Editing a nanobody against an acyl carrier protein

The surface covered by this nanobody was a patch of short helices and neighbouring loops on an acyl carrier protein from Eubacteriales. Like much of this small protein, it mixed aliphatic and aromatic side chains with polar and acidic ones.

Target sequence: MMKTLRERVLQILQEVRHDVDFEKETKLIDDGILDSFDIIAVVSELNENFEIEITADELEPENFNTLDAVVELVESLQ

Starting nanobody: QVQLQESGGGLVQAGGSLRLSCTASGRTSSIVFMGWFRQAPGKEREFVATVIWGLGITDYADSVKGRFTISRDNAKNTVYLQMNSLKPEDTAVYYCAADSEGPSGRAEDWEYWGQGTQVTVSS

Modelled complex:
């Protein structure tokens, strides 16, 4: 079965943090839900899985506060 | 290349405070992390604090939590280390560091280093 982009991104986020409900959270960065190690792991997995390059320019709260924001970021870099 | 310049070190009595600054220049757009390490005489360089530049997420060594605060001023390409409740064991050369990919807590993983600034805490 083919997974959507959103489903693939969700799976990556869940592999990094099993305890977080990424479909509900809207302040992953602003509320400190993801720590520095989480961000490093997420960026690394996204770059590898989607063959993209998330750089310092993309590391802004608006790109990472929600699942949908992360999906939009990945889509924009493909 | 990125160049890092520390300032703000000096001599202070136990219980006192100091604020260190580190200004980055050069090709700073690739920097994701900035932070501080320190090295006491006869010891290896140890992690103190880091911040993810664009996100503001901070992390600290256990030995400094609650006493030290790292902060940034993006307009000045500068990070600060506010050191409160200083103890003689905080005496060290403090180094600013920067990296483009991601820290471990290990000094050898960081790409760019300042020259260091001495902090001496007398009892």
């Amino acid at each position: 079965m083919m997974k959507t982009l959103r489903e693939r991104v969700l799976q990556i986020l869940q592999e990094v943090r099993h305890d977080v409900d990424f479909e509900k959270e809207t302040k992953l960065i602003d509320d400190g839900i993801l720590d520095s190690f989480d961000i490093i792991a997420v960026v690394s997995e996204l770059n590898e899985n989607f063959e993209i390059e998330i750089t310092a320019d993309e590391l802004e709260p608006e790109n990472f506060n929600t699942l949908d924001a992360v999906v939009e970021l990945v889509e924009s870099l493909q | 290349q990125v160049q890092l310049q520390e300032s703000g070190g000096g001599l202070v009595q136990a219980g006192g405070s100091l604020r260190l600054s580190c200004t980055a220049s050069g090709r700073t757009s690739s920097i994701v992390f900035m932070g501080w390490f320190r090295q006491a005489p006869g010891k290896e360089r140890e992690f103190v604090a880091t911040v993810i530049w664009g996100l503001g997420i901070t992390d600290y060594a256990d030995s400094v939590k609650g006493r030290f605060t790292i902060s940034r001023d993006n307009a000045k390409n500068t990070v600060y280390l506010q050191m409160n409740s200083l103890k003689p064991e905080d005496t060290a050369v403090y180094y600013c560091a920067a990296d483009s990919e991601g820290p471990s807590g290990r000094a050898e993983d960081w790409e760019y280093w300042g020259q260091g600034t001495q902090v001496t805490v007398s009892s």

All structures and effects described here came from a structure prediction model, not from experiments, and may not reflect real binding. Residues are numbered sequentially along each chain, not by an antibody scheme. Every edit was made in the nanobody, on the best design so far. The starting design could not be placed on the target with confidence.

1. G105A, in CDR3, was predicted to be neutral. Alanine adds a methyl group and restricts the backbone, but the binder had no reliable pose with either residue, and G105 stayed.

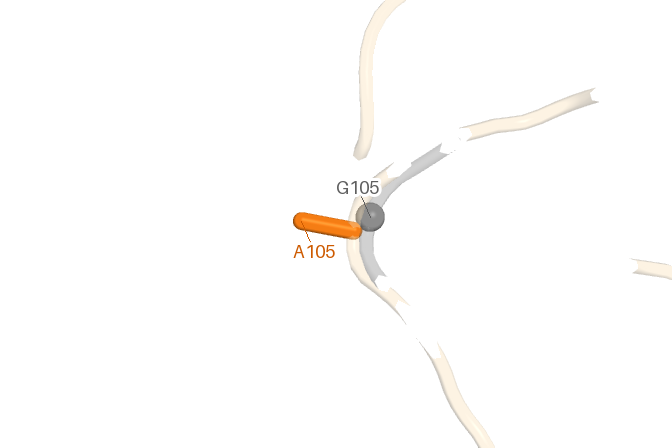
G105A, with no target residue near enough to draw; close-ups show the old side chain in gray, the new one in orange and target residues in blue. Each close-up shows one of several predicted models, with close polar atoms joined by dashes; the text goes by what most predictions agree on, which may be fewer bonds.

2. L55I, in CDR2, ranked lower than the starting design. Isoleucine is as hydrophobic as leucine but branches closer to the backbone. Shape may therefore have mattered, although neither pose was certain enough to show how. Leucine was kept.

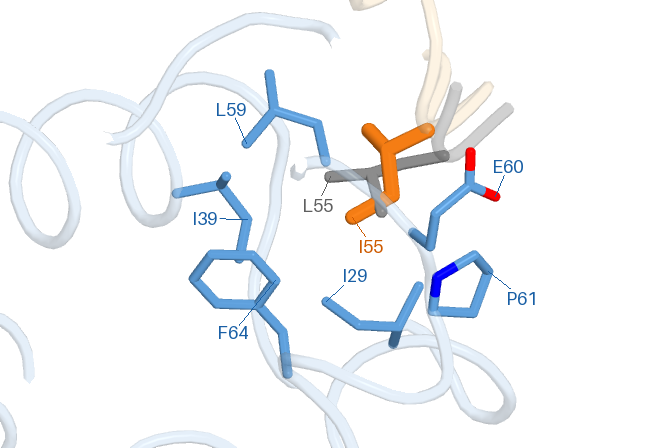
L55I with target residues I29, I39, L59, E60, P61 and F64.

3. The CDR1 edit S30F scored about level with the starting design. Replacing a small hydroxyl side chain with an aromatic ring left the binder's placement unresolved, and the edit was not carried forward.

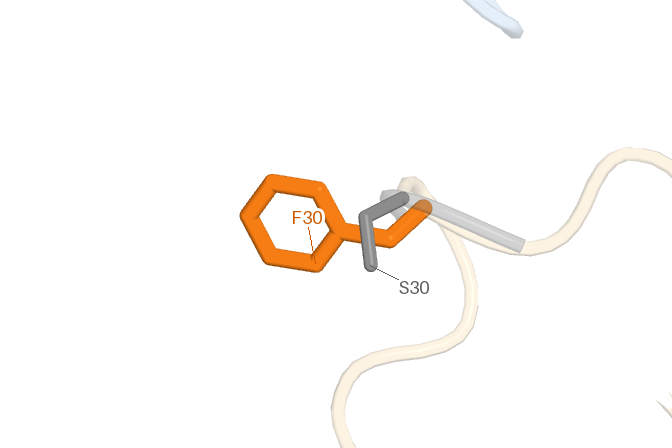
S30F, with no target residue close enough to be drawn.

4. D59H, in the binder's CDR2, underperformed in silico. It exchanged a negative charge for a mostly neutral ring. Without a trustworthy pose, no contact could account for the drop, and aspartate remained.

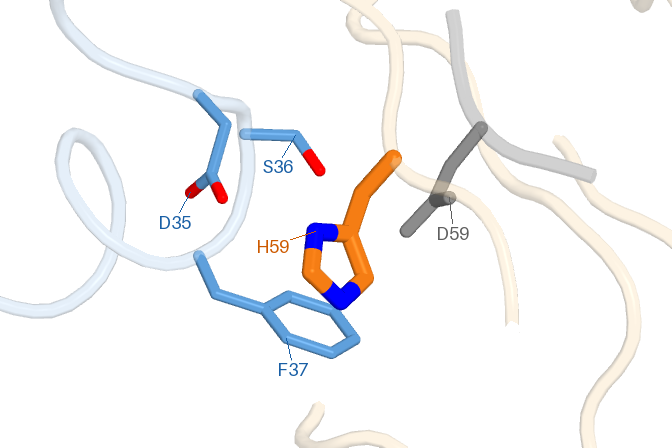
D59H beside target residues D35, S36 and F37.

5. G54F, also in CDR2, was predicted to be deleterious. Phenylalanine brings bulk and removes the backbone freedom of glycine. Either could have hurt, but the complex was too uncertain to say, and the edit was dropped.

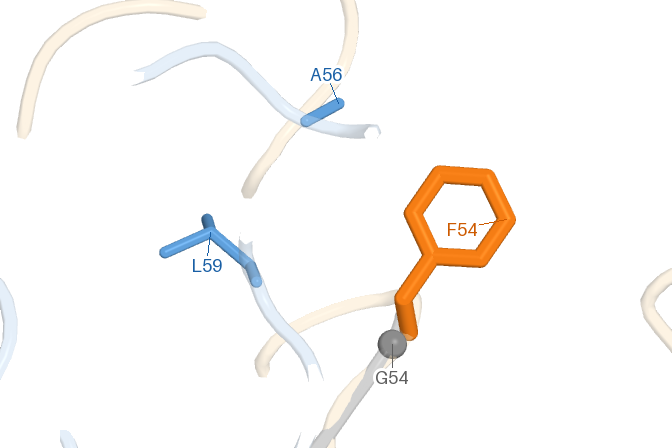
G54F near target residues A56 and L59.

6. L55W scored below the starting design and was discarded. Neither version settled on the target. Taken with L55I, the result suggested that hydrophobicity alone was not enough at this CDR2 position.

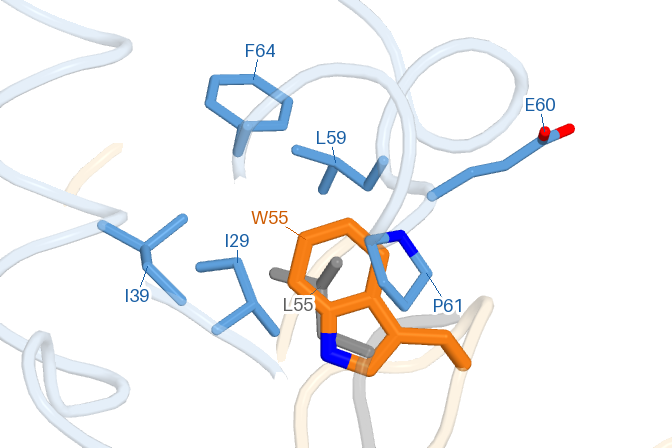
L55W with target residues I29, I39, L59, E60, P61 and F64.

7. P103Y, in CDR3, was predicted to be advantageous and became the best design so far. The binder now had a credible pose, with Y103 resting against I40 on a target helix. A tyrosine ring can cover an exposed aliphatic side chain, and removing proline also frees the backbone, so either effect may have helped.

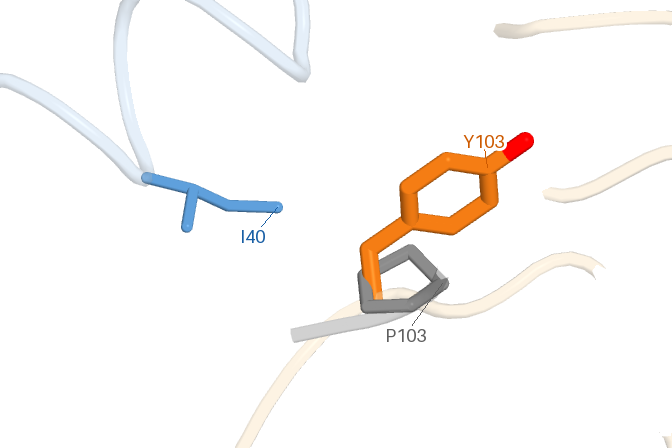
P103Y next to target residue I40.

8. L55D ranked far lower than the P103Y design and was not kept. Binder L55 had nestled among target I29, I39, L59, E60 and P61, and with aspartate the pose became unreliable. A likely reason was the cost of burying a negative charge in a mostly nonpolar site bordered by a glutamate.

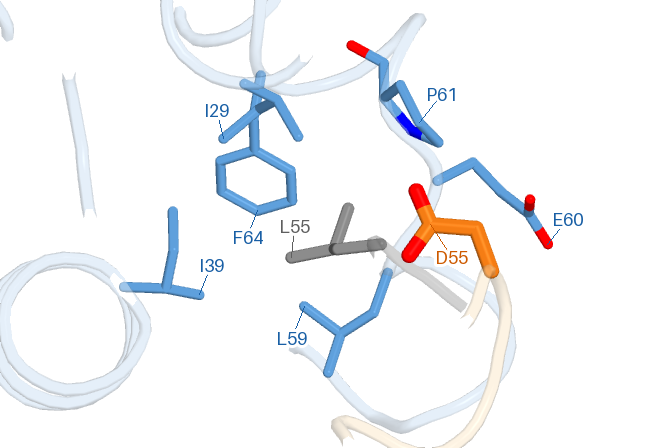
D55 from the L55D edit among target residues I29, I39, L59, E60, P61 and F64.

9. G54L underperformed the best design so far in silico. Binder G54 had only grazed the target loop at L59 and E60 and the adjoining P61, while the leucine variant lacked a dependable pose. As with phenylalanine, there may have been too little room, or the CDR2 turn may have needed glycine, which was retained.

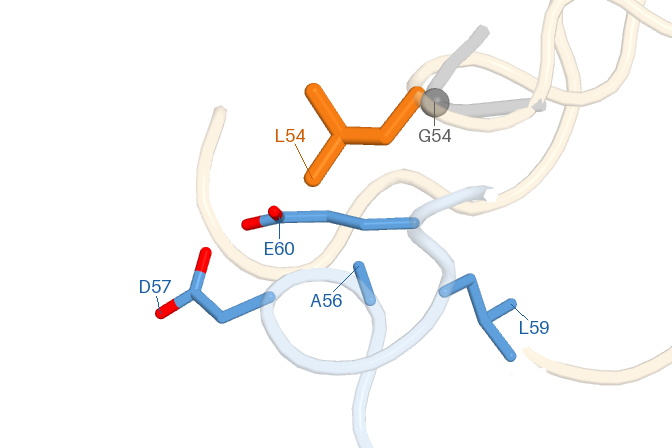
G54L with target residues A56, D57, L59 and E60.

10. G54P was predicted to be severely damaging. Glycine's light contact with target L59, E60 and P61 gave way to an uncertain complex. Proline constrains the backbone more than any other residue, so its larger penalty fitted the idea that this turn relied on a conformation easiest for glycine. G54 stayed.

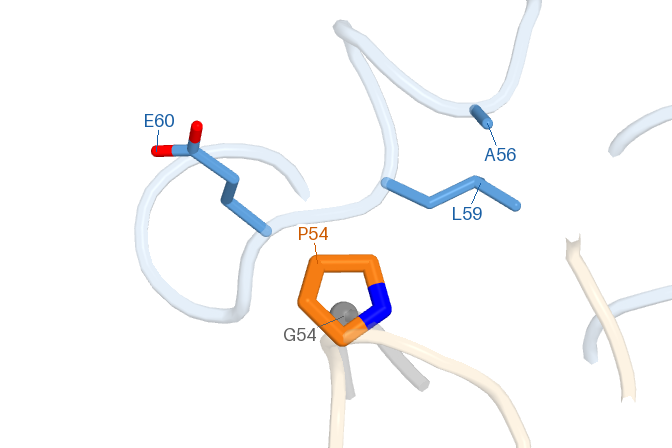
G54P with target residues A56, L59 and E60.

11. I57V, in CDR2, was predicted to be tolerated, with no clear gain. Isoleucine had lain against target D35, S36 and I39. The shorter valine kept D35 and S36 and traded I39 for I29, while binder D59 picked up target F37. These shifts seemed to balance, and I57 remained.

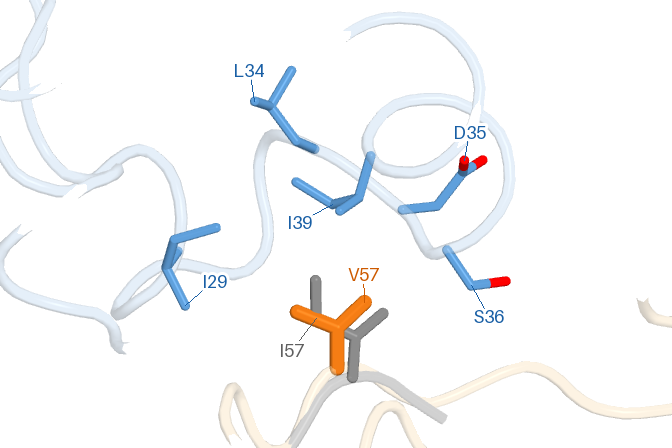
I57V among target residues I29, L34, D35, S36 and I39.

12. I52L, in CDR2, outperformed the best design so far in silico and was carried forward. Leucine preserved the contacts of isoleucine with target S36 and I39 and also reached target L59. Elsewhere, binder F33 gained S36, and Y103 moved from I40 to S36. Branching farther from the backbone probably let the same nonpolar volume fit better between the helix and the loop.

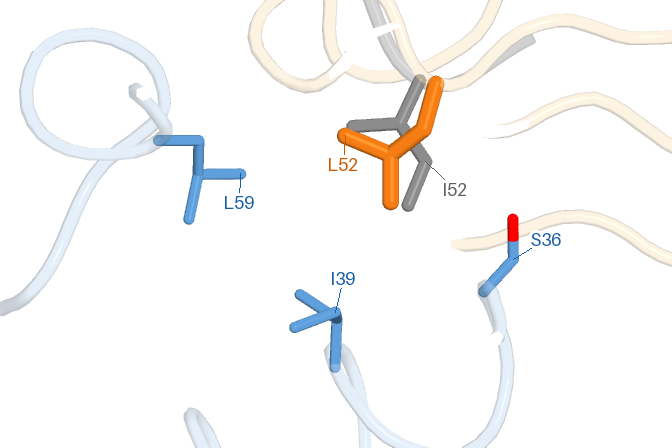
I52L with target residues S36, I39 and L59.

13. L55H scored far below the I52L/P103Y design. Leucine had again been seated against target I29, I39, L59, E60 and P61, whereas the histidine variant could not be placed reliably. A flat, polar ring was presumably a poor match for this site. With isoleucine, tryptophan and aspartate also ranking lower, the position appeared to favor both the shape and the nonpolar character of leucine, which stayed.

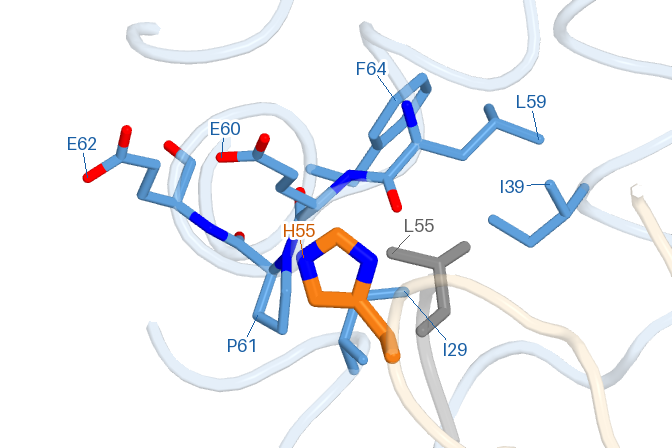
L55H laid onto the earlier design's pose, with target residues including I29, I39, L59, P61 and F64.

14. The CDR1 edit F33H was predicted to be strongly deleterious and was set aside. Phenylalanine had covered S36 and I40 on the target helix, and with histidine there was no convincing pose. Histidine is still a ring, but a smaller and more polar one, which may have made it a poor partner for I40.

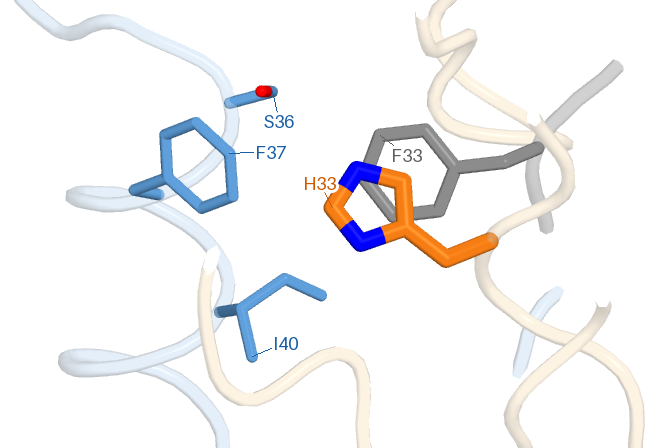
F33H beside target residues S36, F37 and I40.

15. L52R ranked much lower, so leucine was retained. The contacts of this CDR2 residue with target S36, I39 and L59 were replaced by an unresolved complex. Although the target is acidic overall, this spot was largely nonpolar and probably could not accommodate a long, charged side chain.

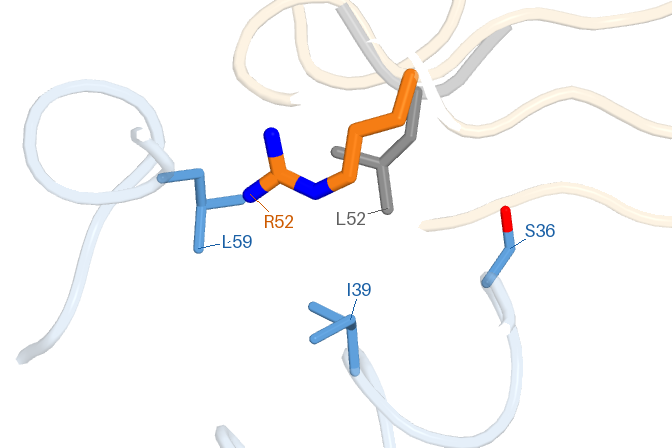
L52R laid onto the earlier design's pose, with target residues S36, I39 and L59.

16. F33A underperformed by a wide margin in silico and was dropped. Cutting the side chain back to a methyl group removed the ring that had met target S36 and I40, and confidence in the pose went too. This suggested that the ring itself helped to seat the binder.

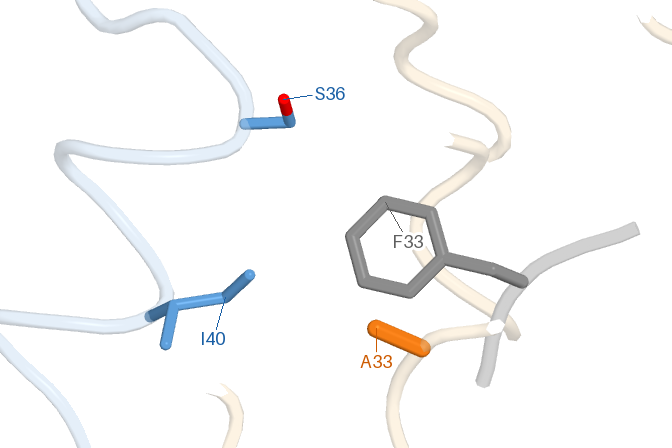
F33A with target residues S36 and I40.

17. F33V also scored far below the best design so far. Valine is hydrophobic, yet it yielded no secure pose in place of the one where F33 met target S36 and I40. Together, the histidine, alanine and valine variants pointed to a need for a side chain both large and nonpolar. F33 was kept.

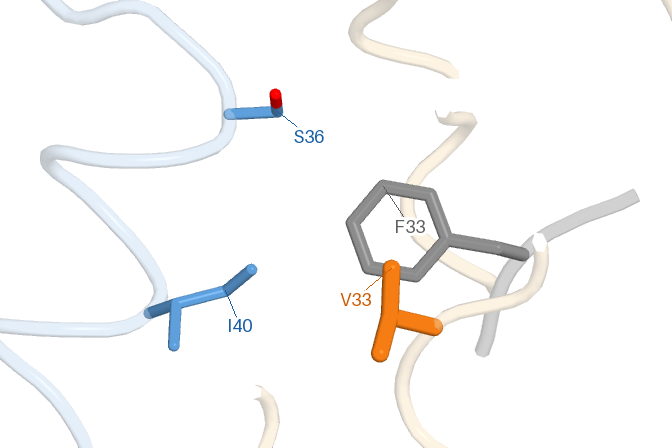
F33V with target residues S36 and I40.

18. G102L, in CDR3, was predicted to be beneficial and joined I52L/P103Y in the best design so far. Glycine had made no consistent contact with the target, while leucine lay against I40 and V43, a helical turn apart. Binder F33 and Y103 both lost contact with S36, but covering more of the helix's nonpolar face apparently outweighed that.

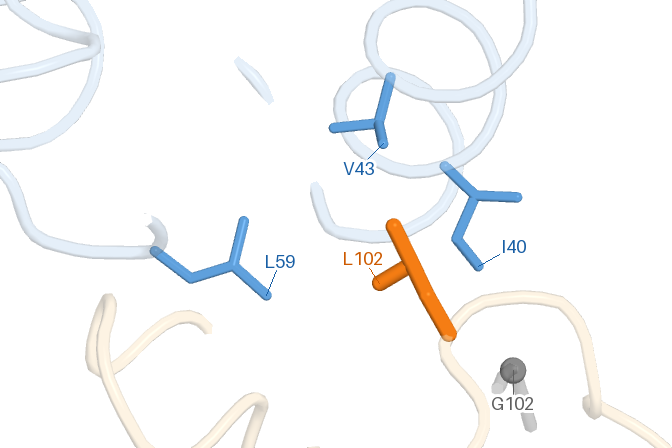
G102L with target residues I40, V43 and L59.

19. V32I, in CDR1, ranked higher and was kept. Valine had touched target A56, and isoleucine held that contact while extending to target L59. In CDR3, binder R106 also came to rest on target F37. The extra carbon plausibly filled a small gap, though the R106 contact may have contributed as well.

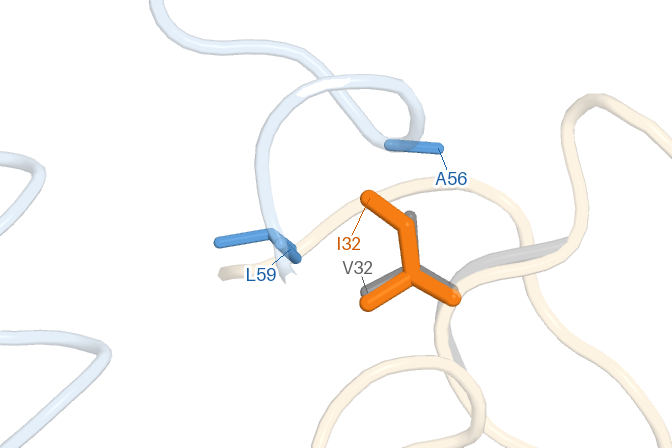
V32I with target residues A56 and L59.

The best design overall was V32I/I52L/G102L/P103Y. It ranked far above the starting design, although its predicted interface was only moderately confident.

Final nanobody: QVQLQESGGGLVQAGGSLRLSCTASGRTSSIIFMGWFRQAPGKEREFVATVLWGLGITDYADSVKGRFTISRDNAKNTVYLQMNSLKPEDTAVYYCAADSELYSGRAEDWEYWGQGTQVTVSS

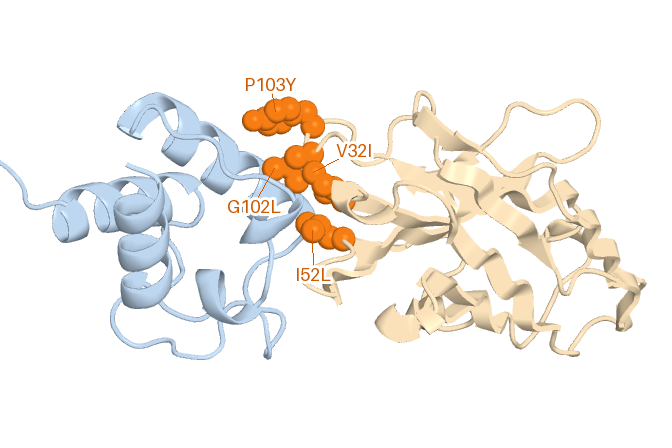
The whole final complex, with the target in pale blue, the binder in pale orange and the side chains that differ from the start as orange spheres.

On this target, the predictions favored nonpolar side chains of well-matched size and shape. In CDR2, binder L55 sat among target I29, I39, L59, E60 and P61, and ranked above every replacement tried. Binder L52 met S36 and I39, where leucine was preferred to isoleucine. Binder I57 lay against D35 and S36, and valine served about equally well there.

In CDR1, the predictions favored the large nonpolar ring of F33 over target I40, and isoleucine over valine at position 32, against target A56 and L59. In CDR3, they favored leucine at 102 to cover target I40 and V43, and tyrosine over proline at 103. Y103 changed partners along the way and ended on target S44, so its benefit could not be tied to one contact. Binder R106 rested on target F37 but was never varied.

The predictions disfavored charged or polar residues at binder position 55, arginine at 52, a smaller or more polar side chain at 33, and histidine in place of D59. Added hydrophobic bulk was not favored everywhere: tryptophan at 55 ranked lower, as did every tested replacement of G54.